# Reading the interface of a minibinder with an Hsp90 activator homologue

Target sequence: MVDTSRKLQASKVIGAPADKIFELLSDPKRHADLDDAGMLRGPEGDAPPIGGIGQVFTMNMHQDALGDYRMVNTVTAYQPASRIGWAPAMDPTCDLASKLGDMDASGHTFTYDLAEEDGGTRVTQTYEWMSVHDEEFLKLFPVVSEKDLNATLDKIESAVS

Starting binder sequence: SEEEEAKKELLRHFAKALSGDPTLNIDDVPDEKLEKLFRIIAKKLKAKGMTDEQIEEEFRKKK

The predicted pose of the binder on its target:
Amino acid sequence: MVDTSRKLQASKVIGAPADKIFELLSDPKRHADLDDAGMLRGPEGDAPPIGGIGQVFTMNMHQDALGDYRMVNTVTAYQPASRIGWAPAMDPTCDLASKLGDMDASGHTFTYDLAEEDGGTRVTQTYEWMSVHDEEFLKLFPVVSEKDLNATLDKIESAVS
Amino acid sequence: SEEEEAKKELLRHFAKALSGDPTLNIDDVPDEKLEKLFRIIAKKLKAKGMTDEQIEEEFRKKK
Repeated sequence: MVDTSRKLQASKVIGAPADKIFELLSDPKRHADLDDAGMLRGPEGDAPPIGGIGQVFTMNMHQDALGDYRMVNTVTAYQPASRIGWAPAMDPTCDLASKLGDMDASGHTFTYDLAEEDGGTRVTQTYEWMSVHDEEFLKLFPVVSEKDLNATLDKIESAVS
Repeated sequence: SEEEEAKKELLRHFAKALSGDPTLNIDDVPDEKLEKLFRIIAKKLKAKGMTDEQIEEEFRKKK
């Protein structure tokens, strides 16, 4: 029995070198370039480039209906020029998170794999929720669709072109 | 109603924020996911002692 129920992927060949795409993804200060809606308000603190698994970068967020909040991202995958990913979680100290009580709203990841091939770099974005342990939170997945993943890949292409 | 649409709008944004991609278009979040999220929040707020009326107030359009 093959279990594929907790993973979604999208893939695109982008006409740029893998190390250039990796530089974009590894720099939290550039993540706002991928956000047409203006919701990312920049990383908190010095926000050095991502350099390894376990590094945390916190992103200040705004959305009119939700107000201000912060996303705390922990790096879960890191291989220079070939692989990078993180596990987002809402900062539990914000007002928005207080509505969730003791629900553990964590365990999902976004991971990018970069493979050079004809015409550029194949970029694969993988959205996984296999490590979501909270039973109620799990019932919400997936909220991000394959169409959403493709839209992010298009934004990456625009940002490195 | 306008109140119900505002509540759904908030829940769509909240669902996207929780799942880790808040920047994307929210229109494709199924109503069933919104209902599940509301039930989760309501259950937690009732456990804190809030009434049904107080819980609905948390979803009124503001901000």

The target is an Activator of Hsp90 ATPase homologue 1/2-like C-terminal domain-containing protein from Pseudonocardiaceae, possibly a single domain of it. Its site combines hydrophobic residues, including L66, L96, L100, M103 and L140, with charged ones such as K99, D102, E136 and D148.

The binder has 63 residues and three helices. It initially meets the target mainly through its first two helices and the loop connecting them. All structures and binding effects here are computed rather than measured, so however reasonable they look, they remain predictions. Each design is made from, and compared with, the best one so far, called the parent.

## The first helix and the tail

What happens when H13N and F14Y in the binder's first helix are combined with K43R in its second?

Result: Predicted affinity is about unchanged, and the parent stays. N13 still hydrogen-bonds to target Q63, and R43 preserves the salt bridge with target E136. Y14 keeps the target's L66 and L96 but leaves K99 and L100. Each replacement retains much of the old chemistry, which may be why the set is tolerated.

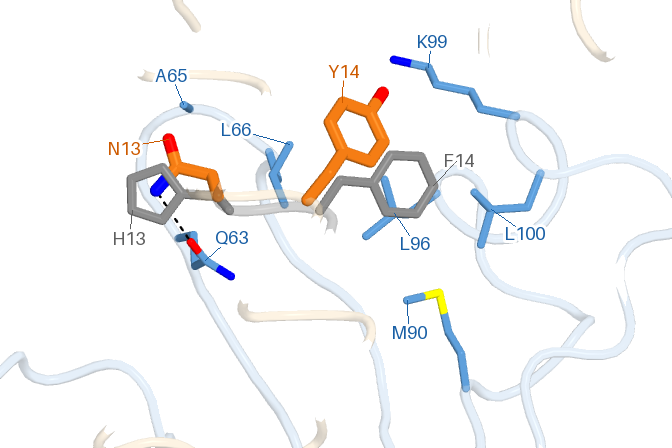
F14Y and H13N near target Q63, L66 and L96, with old side chains in gray, new ones in orange and target residues in blue. The close-ups each come from a single predicted structure, whose polar contacts are dashed; a bond that most other predictions lack is treated as absent in the text.

How does the first helix respond to K16G?

Result: Predicted affinity falls. K16 lies against target V143 and pairs with D148, whereas glycine makes no lasting contact. The previous design loses those same contacts without penalty, so glycine's tendency to loosen a helix may be the better explanation.

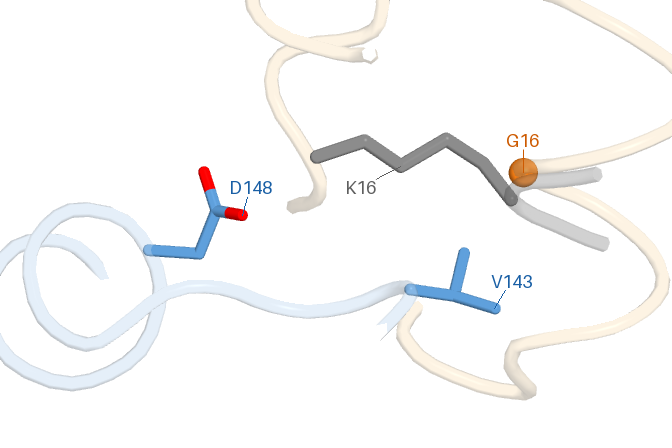
K16G beside target V143 and D148.

Does K63R, at the tip of the binder's tail, make a difference?

Result: The design is predicted to bind more weakly. K63 has no stable partner, and arginine only grazes target D64. Elsewhere, binder A15 and K16 lose contacts while K33 and K44 gain some, which leaves no clear explanation.

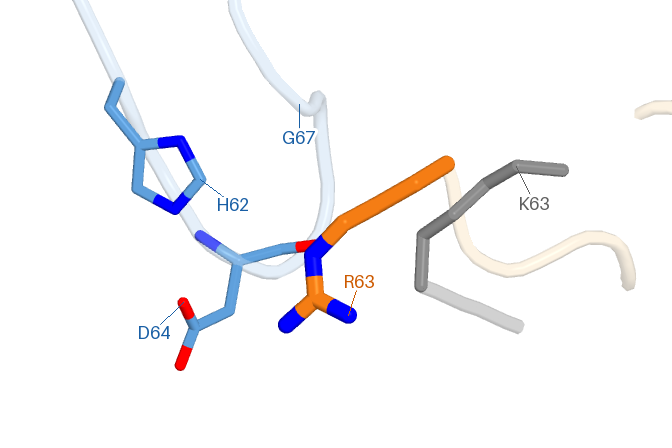
K63R with target H62, D64 and G67.

## Along the first and second helices

What follows from reversing a charge in the second helix with K33E?

Result: A large predicted loss. In the parent, K33 rests on target L140 and hydrogen-bonds to the backbone of F141. With glutamate, the binder cannot be placed reliably on the target. Lysine can donate a hydrogen bond to a backbone carbonyl and glutamate cannot, which is a plausible cause.

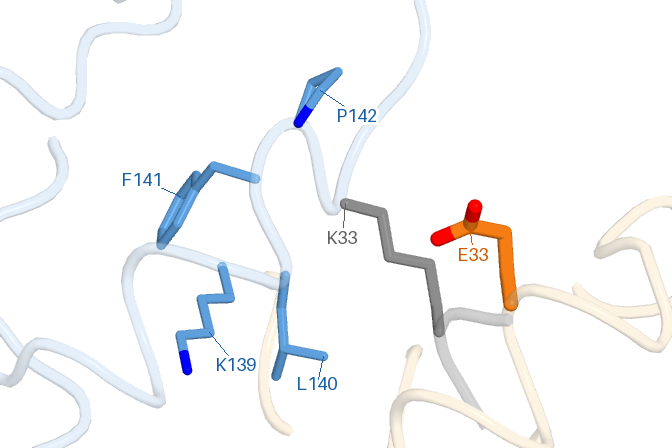
K33E beside target K139, L140, F141 and P142.

Suppose H13N returns, now with A15T in the same helix and K43E in the second?

Result: The combination is predicted to impair binding, and its bound arrangement is uncertain. In the parent, H13 meets target Q63 and L66, A15 touches V143, and K43 pairs with E136. Turning that pair into two negative charges could be costly, but no edit is tested alone.

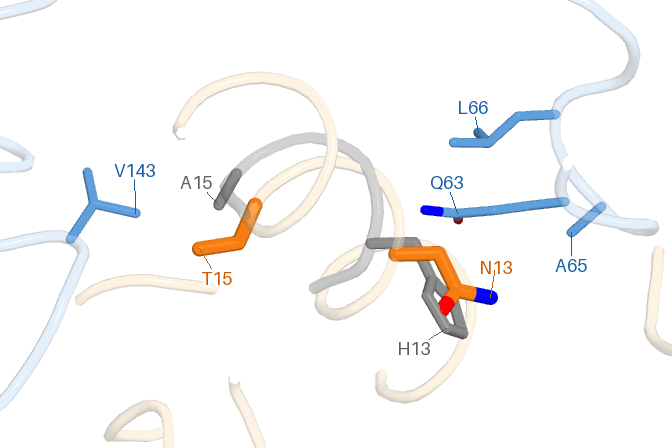
H13N and A15T with target Q63, L66 and V143.

What about K36V, a short hydrophobic side chain in the second helix?

Result: Predicted affinity rises, and this design becomes the parent. K36 touches only target K139, while valine touches both K139 and L140. A nonpolar group probably suits the leucine and the hydrocarbon stem of the target's lysine. The predicted gain comes even though binder K16 loses its salt bridge with target D148.

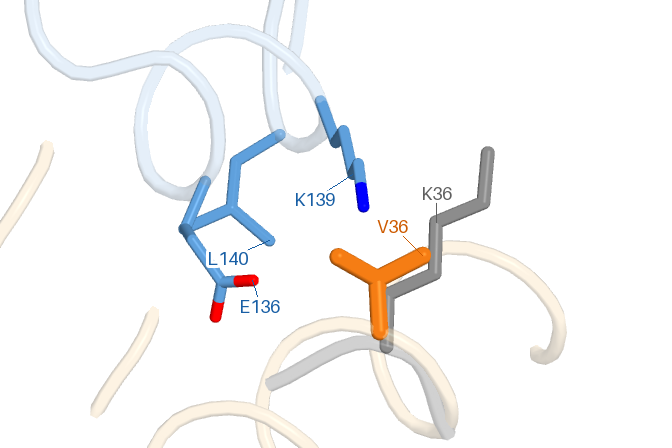
K36V near target E136, K139 and L140.

Two turns along that helix, what does K44M do?

Result: Predicted affinity falls sharply. Methionine keeps the lysine's packing against target L100, G101 and M103, but cannot form its salt bridge with D102. The missing charged tip is a likely contributor, although contacts also shift elsewhere, including at binder H13.

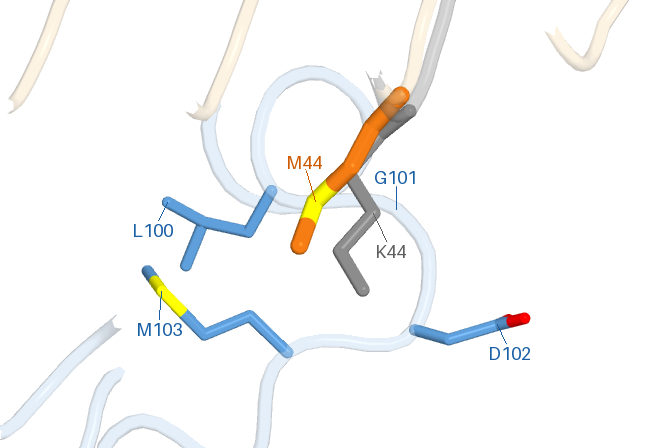
K44M with target L100, G101, D102 and M103.

## The hydrophobic patch and its borders

How do two phenylalanines fare, L18F in the first helix and K62F in the tail?

Result: The design is predicted to bind more tightly, and both edits pass to the new parent. L18 touches target L100 and bonds through its backbone to H108, whereas F18 spreads across M90, L100, M103 and A105. Binder position 62, previously unengaged, now lies on target L96 and K99. Both rings plausibly bury more nonpolar surface, but this design cannot apportion the credit.

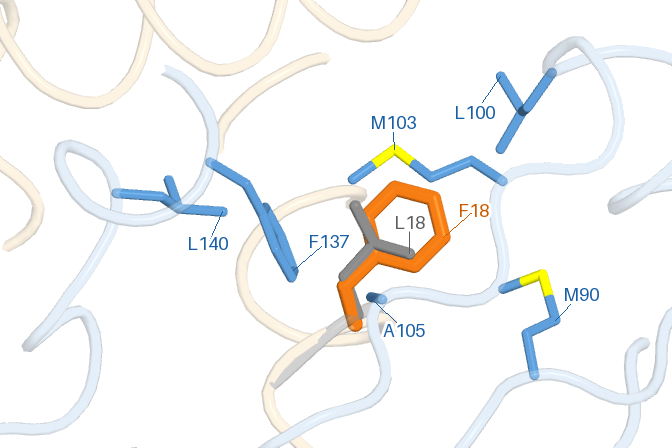
L18F among target M90, L100, M103 and A105.

What if the first helix also takes L10F and S19F, with K63R in the tail?

Result: The set is computed to be strongly unfavorable. F10 reaches target L66, L96 and L100, where leucine only skims A65 and L66. F19 exchanges serine's backbone bond to target H108 for one to Y127 and meets A105, L140, F141 and V143. R63 stays marginal. Binder F18 loses target L100 and H13 loses its bond to Q63, so the added bulk may disturb the existing fit.

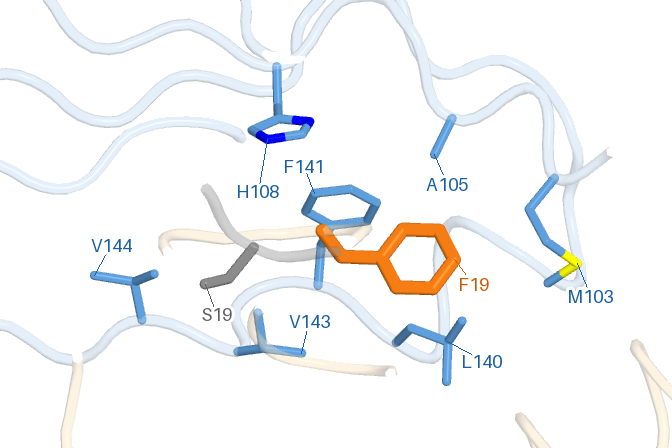
S19F near target H108, L140, F141 and V143.

Does it matter if I40L changes only the branching of a side chain in the second helix?

Result: There is a predicted gain, and L40 is carried forward. Isoleucine contacts target M103, E136 and F137, while leucine keeps M103 and F137. Nothing in these contacts accounts for the outcome, though leucine's greater preference for helices may contribute.

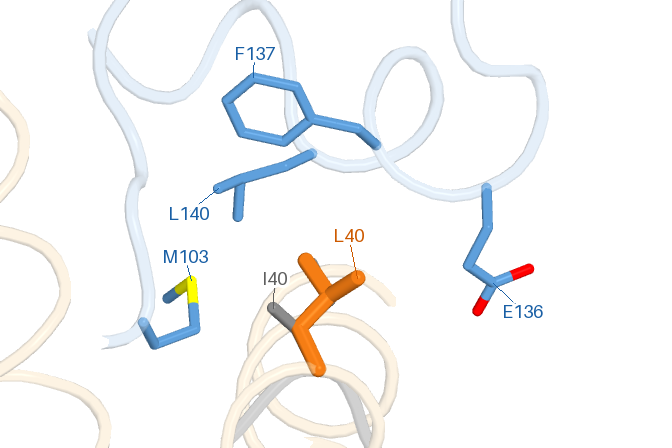
I40L beside target M103, E136 and F137.

What happens when F18L restores the first helix's original leucine?

Result: Predicted affinity holds about level, and the parent keeps F18. Leucine still covers target M90, L100 and A105, missing only M103. The ring seems dispensable here, which points indirectly to K62F as the more useful edit of the earlier pair.

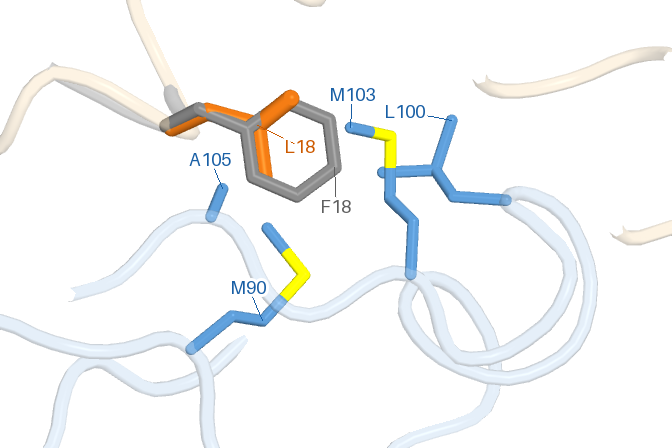
F18L with target M90, L100, M103 and A105.

One residue earlier, what is the effect of A17H?

Result: It is predicted to impair binding severely, and no dependable bound structure emerges. In the parent, alanine's methyl group sits against target Y69. There is probably too little room for a larger, polar ring.

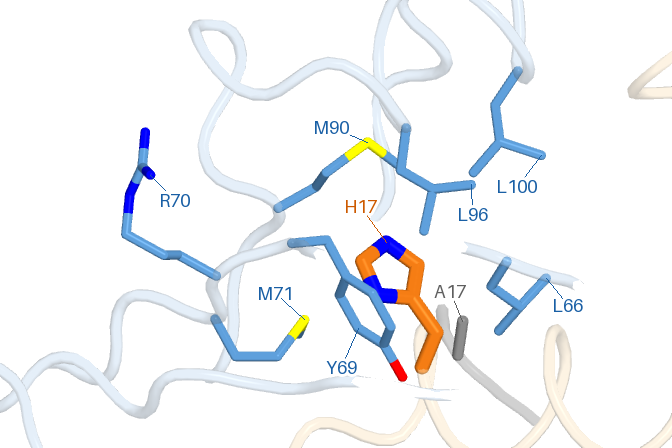
A17H near target L66, Y69, M71 and M90.

## The connecting loop and the rim

How does the binder fare with T23F in the connecting loop and L40Y in the second helix?

Result: A predicted loss. T23 hydrogen-bonds to target T152 and the backbone of D148, and F23 trades those bonds for packing against L34, D35, L40, T152 and K155 of the target. Binder Y40 keeps target M103 and F137, adding D134, E136 and a bond to the backbone of A105. Lost loop bonds or crowding could each outweigh the broader contact.

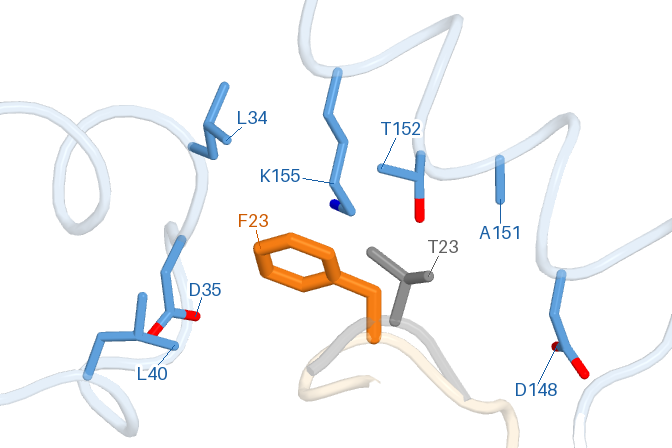
T23F among target L34, D35, L40, T152 and K155.

And if P22K in that loop accompanies K44V in the second helix?

Result: Predicted affinity drops steeply, and the binder's placement is unresolved. The parent's P22 rests on target D35 and L40, and its K44 on G101 and M103. K44 has no salt bridge in this parent, so losing one cannot be the reason. Removing proline may loosen the loop, or valine may lack lysine's reach.

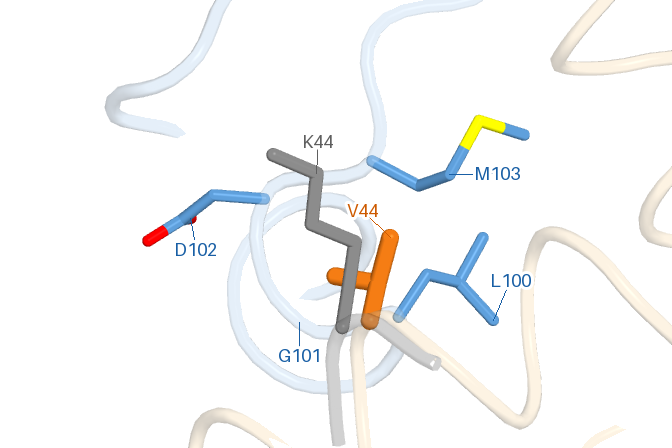
K44V laid onto the parent's pose, with target L100, G101, D102 and M103.

Back in the first helix, what does the nonpolar edit H13L bring?

Result: The design is predicted to bind more weakly. H13 contacts target A65 and L66, and its backbone hydrogen-bonds to Q63. Leucine lies against Q63 and L66 without that bond, suggesting that the side chain helps position the backbone.

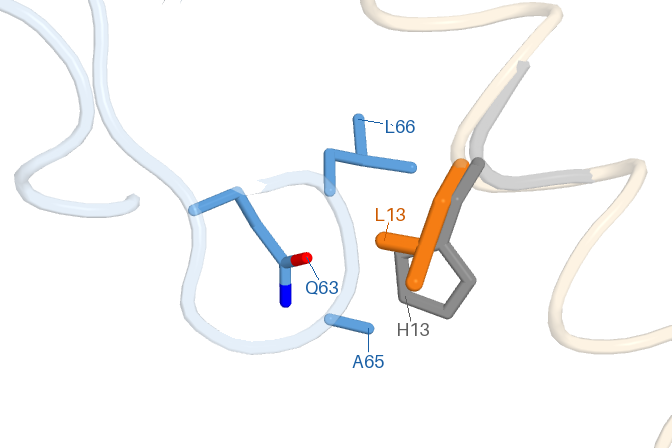
H13L beside target Q63, A65 and L66.

How does the shorter side chain of H13V compare with the parent?

Result: The predicted loss is large. Valine likewise touches target Q63 and L66 and loses the hydrogen bond. Its branching close to the backbone suits helices poorly, which may add to the cost. Polar asparagine, by comparison, keeps hydrogen bonding to Q63 in the first design.

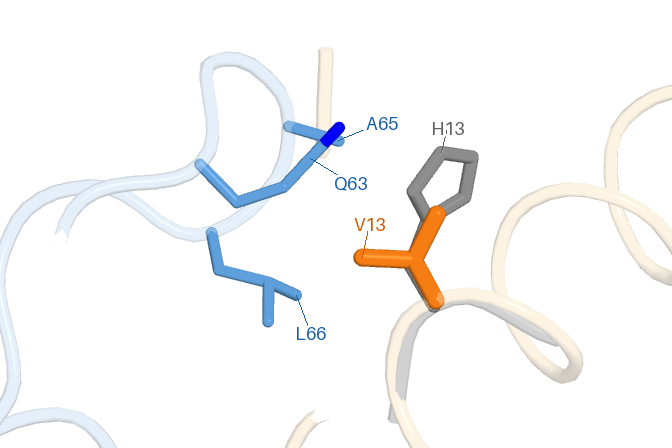
H13V beside target Q63, A65 and L66.

In the tail, what comes of exchanging one hydrophobic residue for another with F62L?

Result: The edit is computed to be unfavorable. Phenylalanine covers target L96 and K99, while leucine merely brushes K99. Since the original lysine makes no lasting contact either, this spot appears to need the ring's broad nonpolar face.

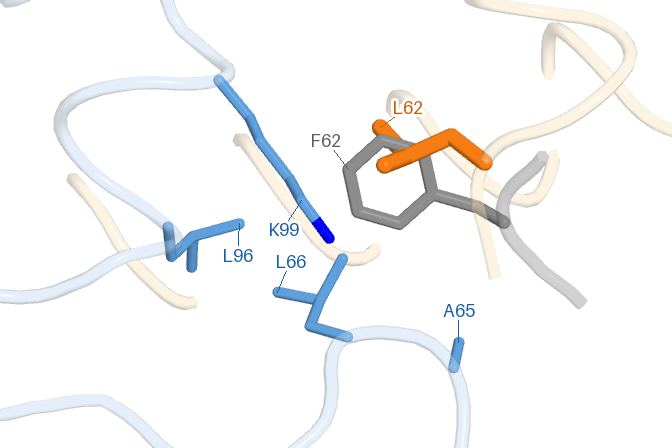
F62L near target L66, L96 and K99.

What is the joint effect of F14I in the first helix, T23N in the loop and E58H in the third helix?

Result: Together they are predicted to improve binding, and all three enter the parent. I14 keeps target L100 but gives up L66. N23 retains a hydrogen bond to target T152 and bonds to the backbone of L34 instead of D148. Unlike the unengaged E58, H58 lies on target K99 and bonds to its backbone, while binder F62 gains a bond to K99 too. A closer fit there may help, but no edit is isolated.

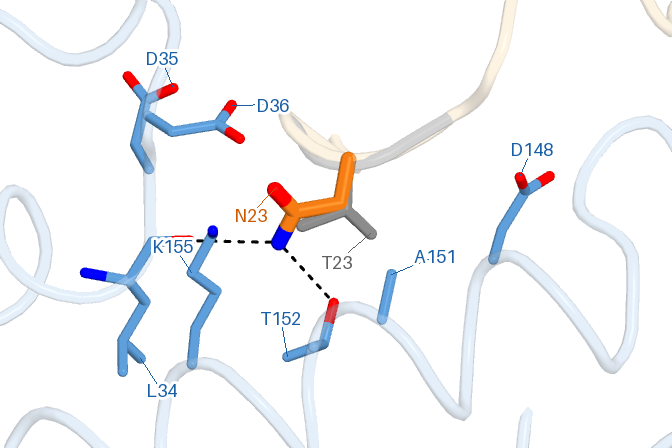
T23N with target L34, D35, D148 and T152.

What does K48N do near the end of the second helix?

Result: Predicted affinity is essentially the same, so the parent keeps K48. Lysine contacts target G101 and forms a salt bridge with D102, whereas asparagine hardly reaches G101. This bridge seems to add little, perhaps because water competes for charges at the rim.

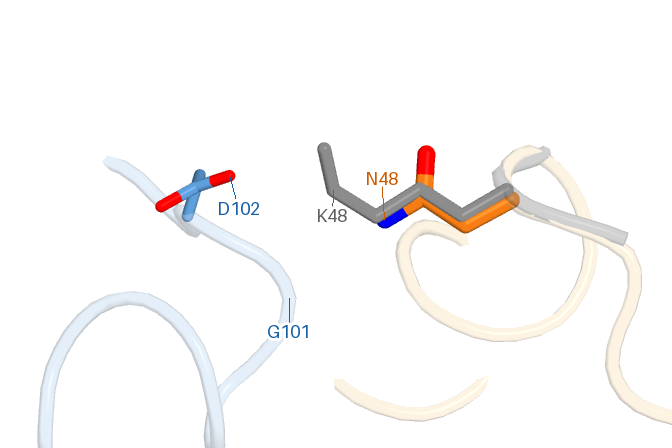
K48N beside target G101 and D102.

## The whole interface

The best design overall carries F14I, L18F, T23N, K36V, I40L, E58H and K62F. It is predicted to bind far more tightly than the start, and its interface is modelled with confidence.

Final binder sequence: SEEEEAKKELLRHIAKAFSGDPNLNIDDVPDEKLEVLFRLIAKKLKAKGMTDEQIEEHFRKFK

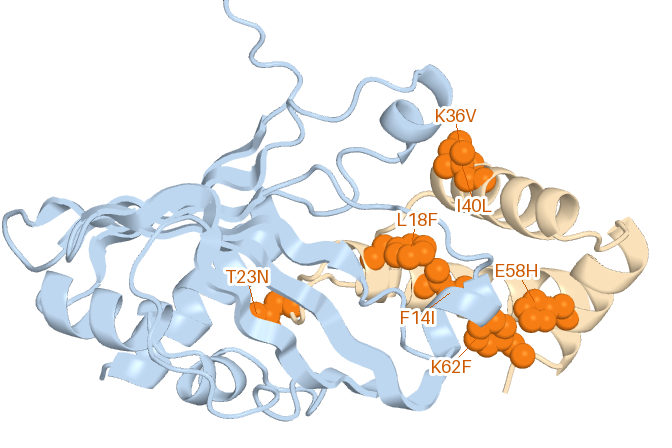
The final complex, with the target in pale blue, the binder in pale orange and side chains that differ from the start as orange spheres.

So what does this target want from a binder? The predictions favor hydrophobic side chains sized to their places: alanine at binder position 17 against target Y69, leucine or phenylalanine at 18 against M90 and L100, valine at 36 against K139 and L140, leucine at 40 against M103 and F137, and phenylalanine at 62 against L96 and K99.

Around that packing, they favor polar residues: histidine at binder position 13 beside target Q63, lysine at 33 for the target backbone around F141, and lysine at 44 along G101 and M103. Isoleucine at 14, asparagine at 23 and histidine at 58 are supported only as a group.

They argue against glycine at binder position 16, histidine at 17, leucine or valine at 13, a negative charge at 33, methionine at 44 and arginine at 63. Designs with extra rings at 10 and 19, or at 23 and 40, also show predicted losses despite touching more of the target. The predictions favor added packing that leaves the existing fit and its hydrogen bonds largely intact.